# Fitting a nanobody to the strands and loops of a DUF2604 domain

Glycine-rich loops give a binder few side chains to grip, and their exposed backbone needs hydrogen-bond partners once it is buried. The site considered here, on a DUF2604 domain-containing protein from the Terrabacteria group, sets such loops beside strands that mix greasy and charged side chains. A binder has to accommodate both kinds of surface.

Target sequence: MSNQKETITIVVNGRPVEVDANSNAPLKSLIGRALEESGNAGQPKENWELRDAKGDLLDLDRKISDFGFGVGITLFLNLKAGVGGNS

Starting nanobody (VHH): QVQLVESVGGLVQPGDSLRLSCAASGPTYGIRVDAWFRQVPGKEREFVSHITSDDWTFYADSVEGRFTISRDSAKRTVYLQMNTLAPEDTAAYYCAAYEFEERGRGYILVNISWGQGTLVTVSS

In silico complex, binder last:
Amino acid sequence: MSNQKETITIVVNGRPVEVDANSNAPLKSLIGRALEESGNAGQPKENWELRDAKGDLLDLDRKISDFGFGVGITLFLNLKAGVGGNS
Amino acid sequence: QVQLVESVGGLVQPGDSLRLSCAASGPTYGIRVDAWFRQVPGKEREFVSHITSDDWTFYADSVEGRFTISRDSAKRTVYLQMNTLAPEDTAAYYCAAYEFEERGRGYILVNISWGQGTLVTVSS
């Protein structure tokens, strides 16, 4: 079985990483992969949020294909404000 | 491509404040994210802060509450206000600009520009 190879660039606290995305999975599926690829796996996934380059918060429960992203899309993954931990 | 020039840093005492600026020149793209990073010699470059094109700001935990990123679009300048400085804030500070083009219902990164870096030293 082949996964659809949809590579998304995730900028994790300023560090870009590329993540292979399953277009039929929810957007939140990218978070764990991005955190591991960027060396940020120490913080729980629920402490992070995804936004686009304008800063608009993305709905993590939506299917990736439903966003209508173009090839080579870039998203931003940052710790939620006021989490109080460390990065 | 875009050229970025940081202000001169400085030598300061613990508890002091310092404001860095980063002036951009050259061509522009529509959507832009501006950022600050820092690097202690022998260590990897560390994220400090970024500001999205609609002015949403984010900070590394180590600086949140003490540092503020802001932007003056008319001057094409990004600032980092650093308050309550401590010896662990000693580093070379770099500004960066991420530039995007709209692609479908999202944004694709087309360029990252970096400044040359400026040294901030907080003596103990």

Residues are numbered sequentially along each chain, without an antibody numbering scheme. All structures and binding effects described here come from computation, not experiment. Each step changes the nanobody and compares the result with the baseline, the best design up to that point.

## The CDR3 loop and the CDR2 face

Step 1 changes R to L at position 103 and Y to I at position 107, both in CDR3. R103 hydrogen-bonds to the backbone of target G70 and V71. Y107 lies against target D52, A53 and K54 and pairs its backbone with target T74. In the presence of these changes, predicted binding is diminished. The variant has no dependable placement on the target, and either change could be responsible.

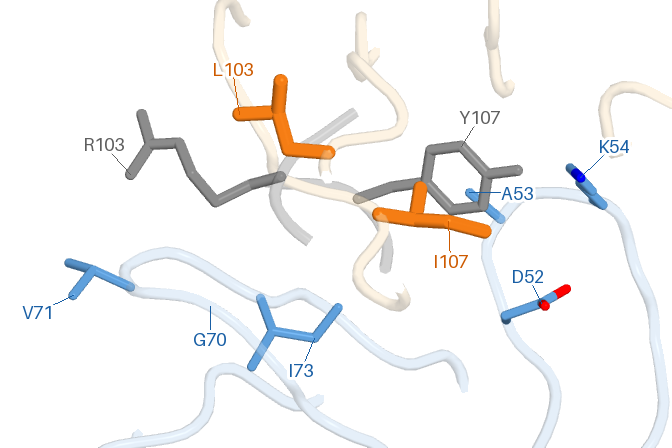
R to L at 103 and Y to I at 107 near target D52, A53, K54, G70, V71 and I73, with old side chains gray, new ones orange and target residues blue. Only one of the repeated predictions is pictured each time, with dashes for its possible hydrogen bonds; some don't hold up in repeat predictions, and the text doesn't count them.

Step 2 changes H to G at position 50, a CDR2 residue that rests on target F76. The thing to know about this change is that it leaves the modelled interaction about as strong as before. Glycine makes no lasting contact, which suggests that the histidine contributes little in this design. The baseline keeps H50.

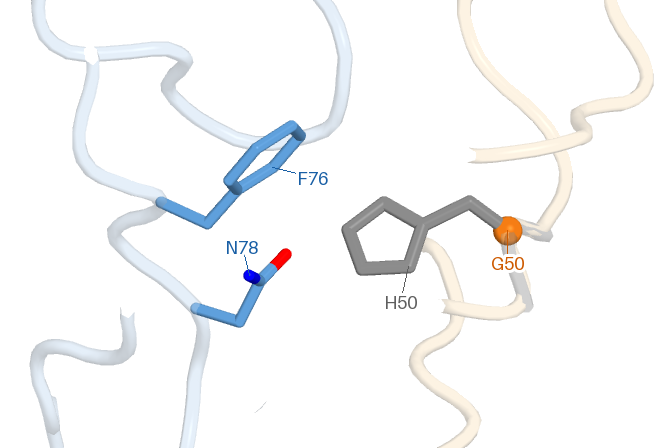
H to G at position 50, beside target F76 and N78.

Step 3 changes H to Q at position 50 and Y to R at position 98. H50 touches target F76, while Y98, in CDR3, hydrogen-bonds to the backbone of target G14. Note that this pair is expected to weaken the complex greatly. No reliable binding geometry emerges. A charge may be unwelcome at 98, but the glutamine cannot be ruled out.

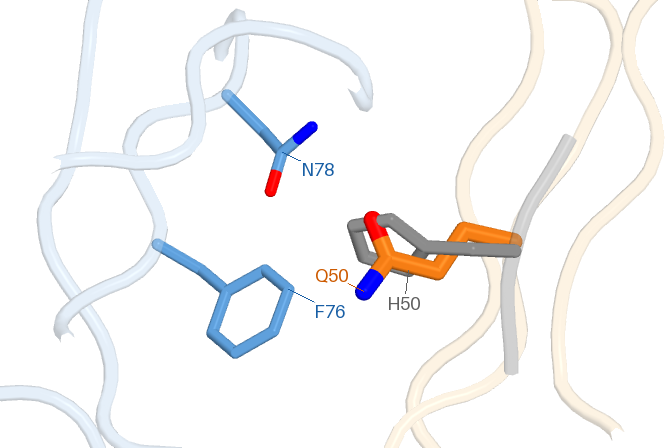
H to Q at position 50 near target F76 and N78, with the variant superimposed on the earlier design's pose.

Step 4 changes S to V at position 53 in CDR2 and G to D at position 106 in CDR3. S53 shares a backbone hydrogen bond with target A53, and G106 only grazes target F69 and I73. The model returns essentially unaltered binding. Valine keeps the bond and leans on target A53 and K54, while aspartate bonds to the backbone of target G70 and touches I73. The binder also shifts, and D54 loses its backbone bond to target K54, so gains and losses may cancel. Neither change is kept.

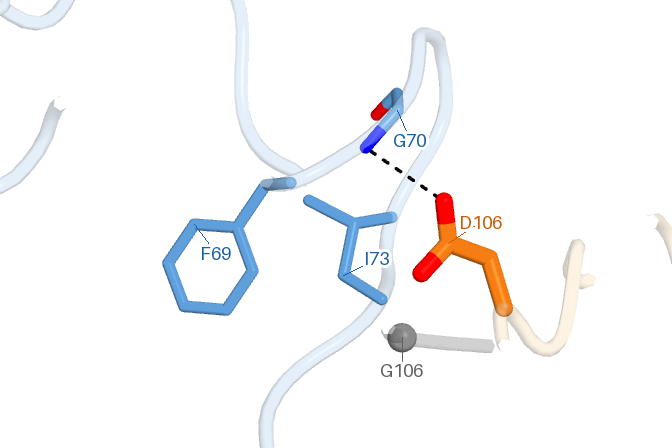
G to D at position 106, with target F69, G70 and I73.

Step 5 changes D to S at position 54 and G to V at position 106. D54, in CDR2, contacts target K54 and bonds to its backbone, but sits near the like charge of target D56. G106 skims target F69 and I73. Predicted affinity declines from the baseline. The variant's position on the target is uncertain. Any relief of charge repulsion is apparently outweighed, perhaps because branched valine restricts the CDR3 backbone.

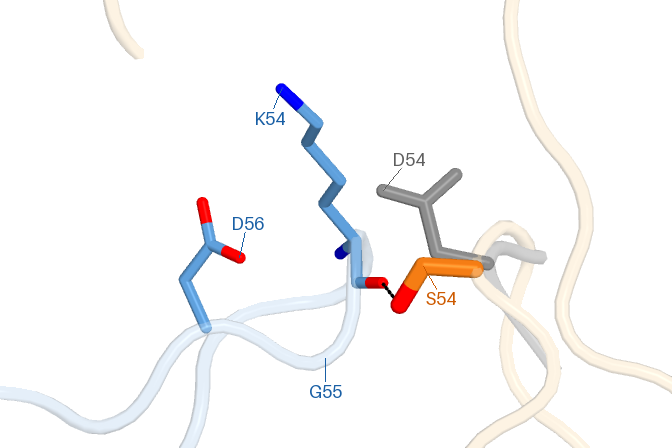
D to S at position 54, beside target K54, G55 and D56.

Step 6 changes T to I at position 52 and S to D at position 53. T52, in CDR2, touches target K54 and G55 and hydrogen-bonds to the K54 backbone. S53 bonds to target A53. Once both changes are made, the binder is predicted to bind much as before. Isoleucine reaches target F76, but the CDR2 bonds to target A53 and K54 disappear. This looks like an even trade, and the starting design remains the baseline.

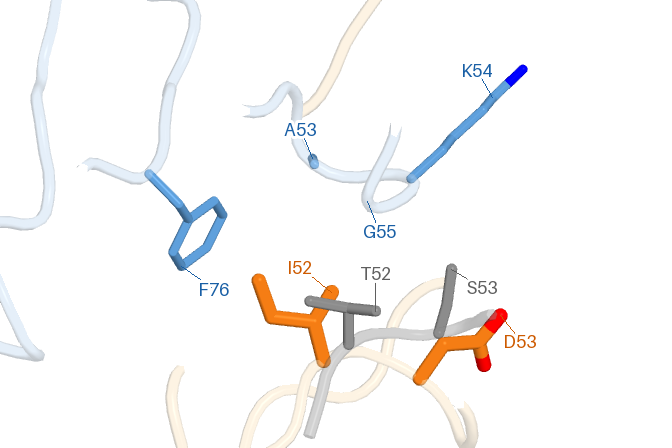
T to I at 52 and S to D at 53, with target A53, K54, G55 and F76.

## The rim near target G72 and A53

Step 7 changes I to E at position 108, where CDR3 rests against target G72. With glutamate present, modelled binding appears enhanced, and this variant becomes the baseline. E108 touches the same glycine and gains no partner, so the contacts do not explain the improvement. A polar side chain may simply suit a spot with little greasy surface to cover.

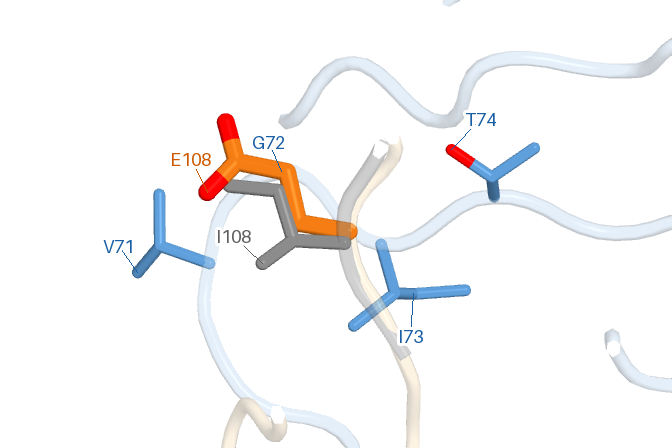
I to E at position 108, alongside target V71, G72, I73 and T74.

Step 8 changes W to T at position 56 and E to Q at position 108. W56, in CDR2, lies against target R51, and E108 against target G72. The point to take from this pair is that it leaves the predicted interaction roughly level. Threonine hardly reaches target R51, though F58 now touches it, and glutamine stays on target G72. Unless the effects offset each other, neither the large ring nor the negative charge seems essential. The baseline retains W56 and E108.

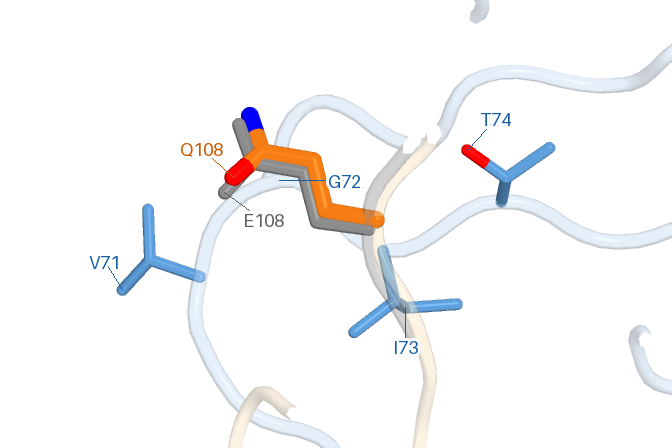
E to Q at position 108, alongside target V71, G72, I73 and T74.

Step 9 changes I to W at position 31 and L to F at position 109. I31, in CDR1, touches target A53 and K54. L109, in CDR3, contacts target T74 and forms a backbone hydrogen bond with it. Note that the complex is expected to be far weaker. The model finds no convincing way to seat this variant. Both changes add bulk, so crowding at either position is plausible.

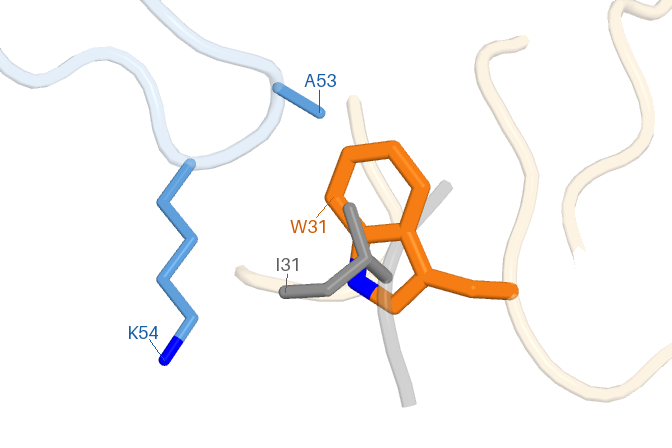
I to W at position 31, next to target A53 and K54.

## The strand surface around target F76

Step 10 changes T to W at position 52 and F to Y at position 58, both in CDR2. T52 contacts target K54 and G55, with a hydrogen bond to the K54 backbone, and F58 touches target N78. The model reports improved binding, and both changes enter the baseline.

W52 spreads across target A53, K54, G55, F76 and N78. Y58 hydrogen-bonds to target N13 and the backbone of L79, while lying against N78 and L79. Nearby, H50 trades target F76 for G14. A broad ring suits a surface of small residues, and tyrosine's hydroxyl gives access to polar groups that phenylalanine cannot bond to. Both probably help, but their shares are unknown.

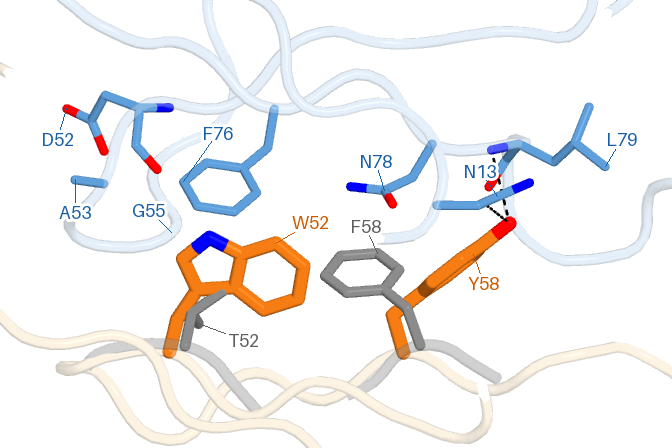
T to W at 52 and F to Y at 58, among target N13, D52, A53, G55, F76, N78 and L79.

Step 11 changes H to V at position 50. The histidine now touches target G14 and hydrogen-bonds to its backbone. Computed affinity falls far below the baseline. No trustworthy arrangement of the complex remains. Since glycine was tolerated earlier, losing histidine may not be the whole explanation. Valine's branched shape may fit poorly, or the position may be more demanding with W52 nearby.

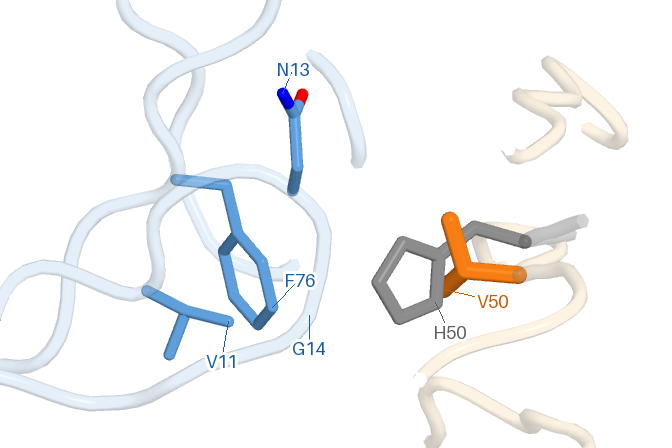
H to V at position 50, with target V11, N13, G14 and F76.

Step 12 changes L to R at position 109. The leucine sits against target P16 and T74 and retains its backbone bond to T74. Once arginine is in place, the binder is predicted to bind much more loosely. Its placement is unresolved. A long, charged side chain probably fits badly where leucine covers proline and threonine.

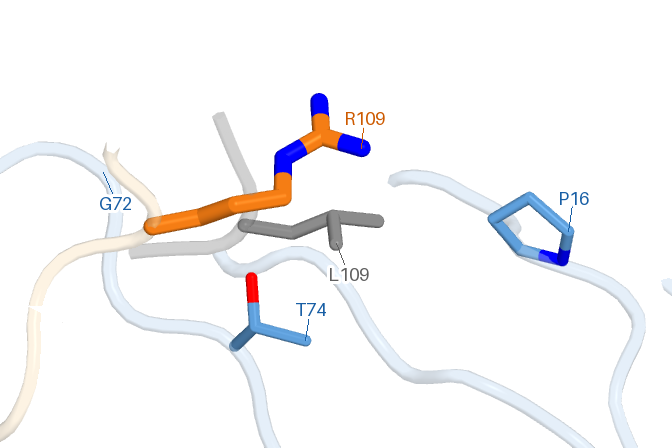
L to R at position 109, near target P16, G72 and T74.

## The target loop around G70

Step 13 changes G to N at position 106, which makes only glancing contact with target F69 and I73. In the presence of asparagine, predicted binding is sharply diminished. N106 touches both residues and bonds to the backbone of target G68. However, R103 loses its contacts with target G70 and I73, including its backbone bond to G70. The new side chain seems to make contact at its neighbor's expense.

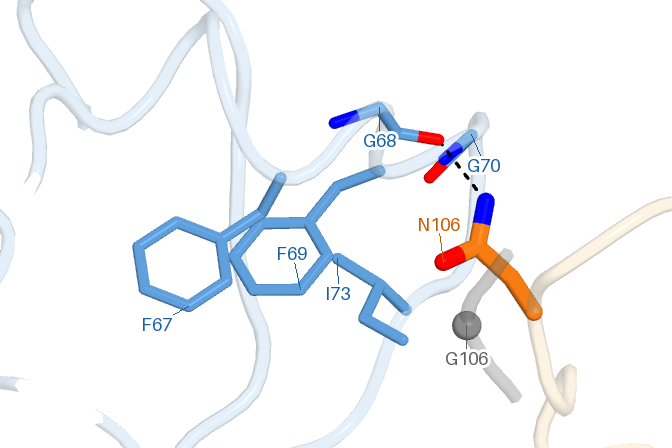
G to N at position 106, with target F67, G68, F69, G70 and I73.

Step 14 changes G to E at position 106, again starting from the glycine that brushes target F69 and I73. What matters here is that the modelled interaction weakens greatly. Glutamate touches target F69 and bonds to the G70 backbone, while R103 loses its own bond to G70 and Y58 its bond to target N13. Glycine may leave the room and flexibility this loop needs. Aspartate was tolerated in step 4, but with another change and a shifted pose, so the restriction may depend on context.

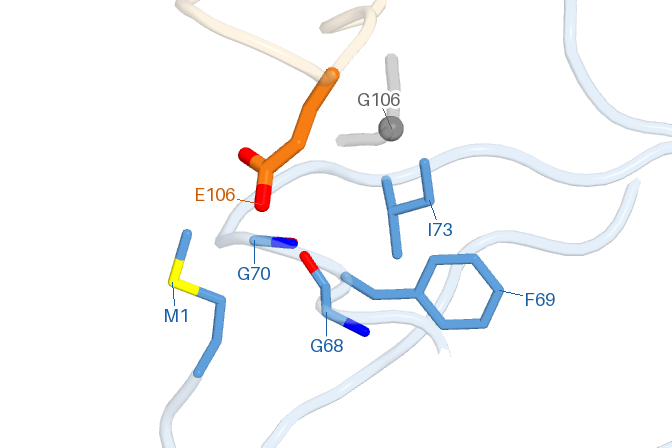
G to E at position 106, with target M1, G68, F69, G70 and I73.

Step 15 changes R to F at position 103. The arginine lies along target G70 and I73 and pairs its backbone with G70. Note that this change is expected to weaken the complex severely. Phenylalanine touches target G70 and V71, but the backbone bond is gone. A side-chain swap can evidently disturb a main-chain interaction, perhaps by altering how the loop sits.

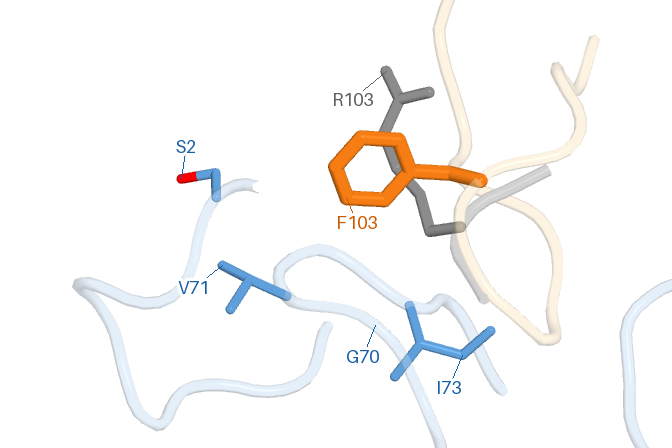
R to F at position 103, near target S2, G70, V71 and I73.

## The aromatic positions and the CDR3 edge

Step 16 changes W to Y at position 56 and Y to W at position 98. W56 rests on target R51, while Y98 touches target G14 and bonds to its backbone. The model's result is improved binding, and the baseline takes both changes.

Y56 keeps the contact with target R51 and adds a hydrogen bond to N78. W98 gives up the bond to target G14 but covers V11, G14, P16 and F76, a largely nonpolar patch suited to its bigger ring. H50 returns from target G14 to F76, so its G14 bond also seems dispensable. Neither change is tested alone, so the credit belongs to the pair.

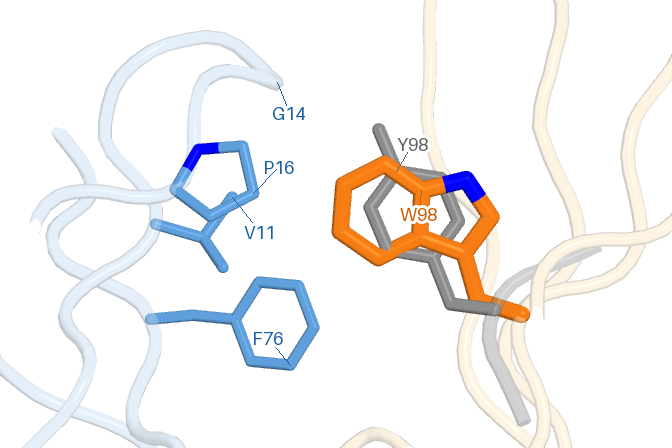
Y to W at position 98, against target V11, G14, P16 and F76.

Step 17 changes G to S at position 106 and E to L at position 108. G106 lightly meets target F69 and I73, and E108 rests on target G72. Predicted affinity drops steeply from the baseline. Serine touches target F69 and bonds to the G70 backbone, while leucine scarcely reaches target V71 and G72. R103 again loses its G70 bond, and Y56 its bond to target N78. This resembles steps 13 and 14, though leucine may add to the loss.

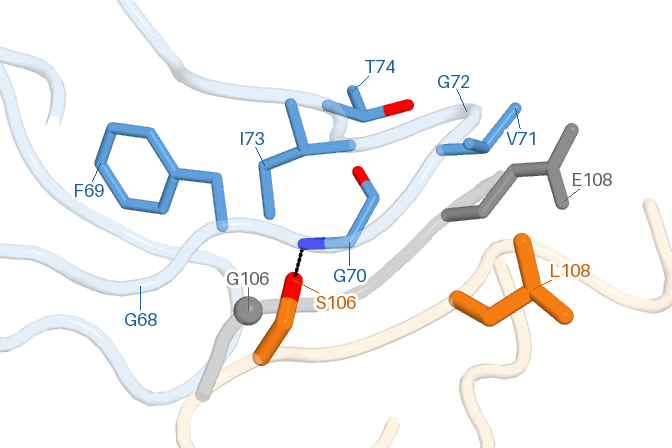
G to S at 106 and E to L at 108, along the target stretch from G68 to T74.

Step 18 changes Y to L at position 107. The tyrosine lies against target A53 and K54 and pairs its backbone with target T74. Once leucine replaces it, the binder is expected to hold the target far more loosely. L107 still touches target A53 and K54, but its T74 bond disappears, as does the bond between R103 and target G70. New interactions, including a salt bridge from E102 to target K54, do not compensate. The ring probably helps keep CDR3 aligned.

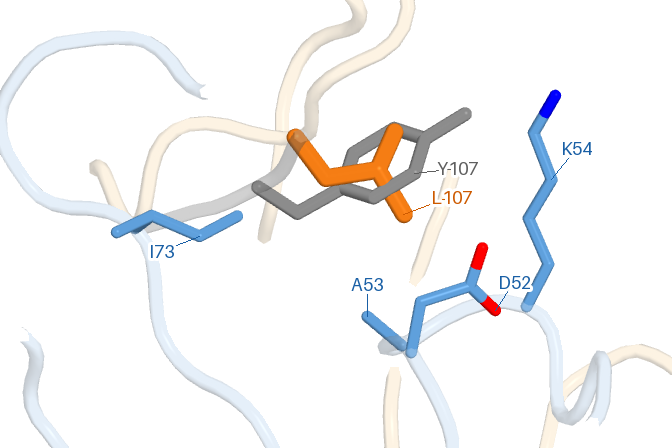
Y to L at position 107, with target D52, A53, K54 and I73.

## The whole interface

The best design is the baseline from step 16. It carries T to W at position 52, W to Y at 56, F to Y at 58, Y to W at 98 and I to E at 108. It is predicted to bind far better than the starting nanobody, and its interface is modelled with confidence.

Final sequence: QVQLVESVGGLVQPGDSLRLSCAASGPTYGIRVDAWFRQVPGKEREFVSHIWSDDYTYYADSVEGRFTISRDSAKRTVYLQMNTLAPEDTAAYYCAAWEFEERGRGYELVNISWGQGTLVTVSS

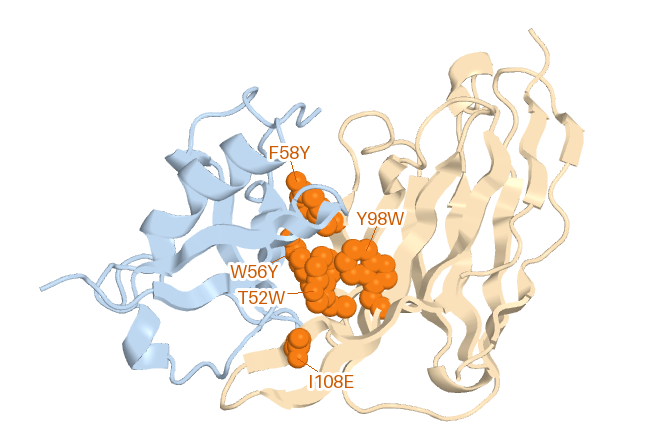
The final complex, with the target pale blue, the binder pale orange and side chains that differ from the start shown as orange spheres.

The predictions favor broad aromatic coverage of target F76 and its surroundings, supplied by the binder's W52, W98 and F100. At the polar border they favor tyrosines at binder positions 56 and 58, which combine ring contact with hydrogen bonds to target N78, N13 and L79. These preferences come from paired changes. Binder I31 and V33 add compact contacts at target A53, and framework residues F37 and F47 cover target G14.

Along CDR3, the predictions favor preserving the backbone bonds from R103, R105, Y107 and L109 to target G70, G68 and T74. That means keeping arginine at 103, glycine at 106, tyrosine at 107 and leucine at 109, with a polar residue such as glutamate at 108. They disfavor valine at 50, arginine at 109, phenylalanine at 103, leucine at 107, and side chains at 106 that gain a contact while costing R103 its hold on the target backbone.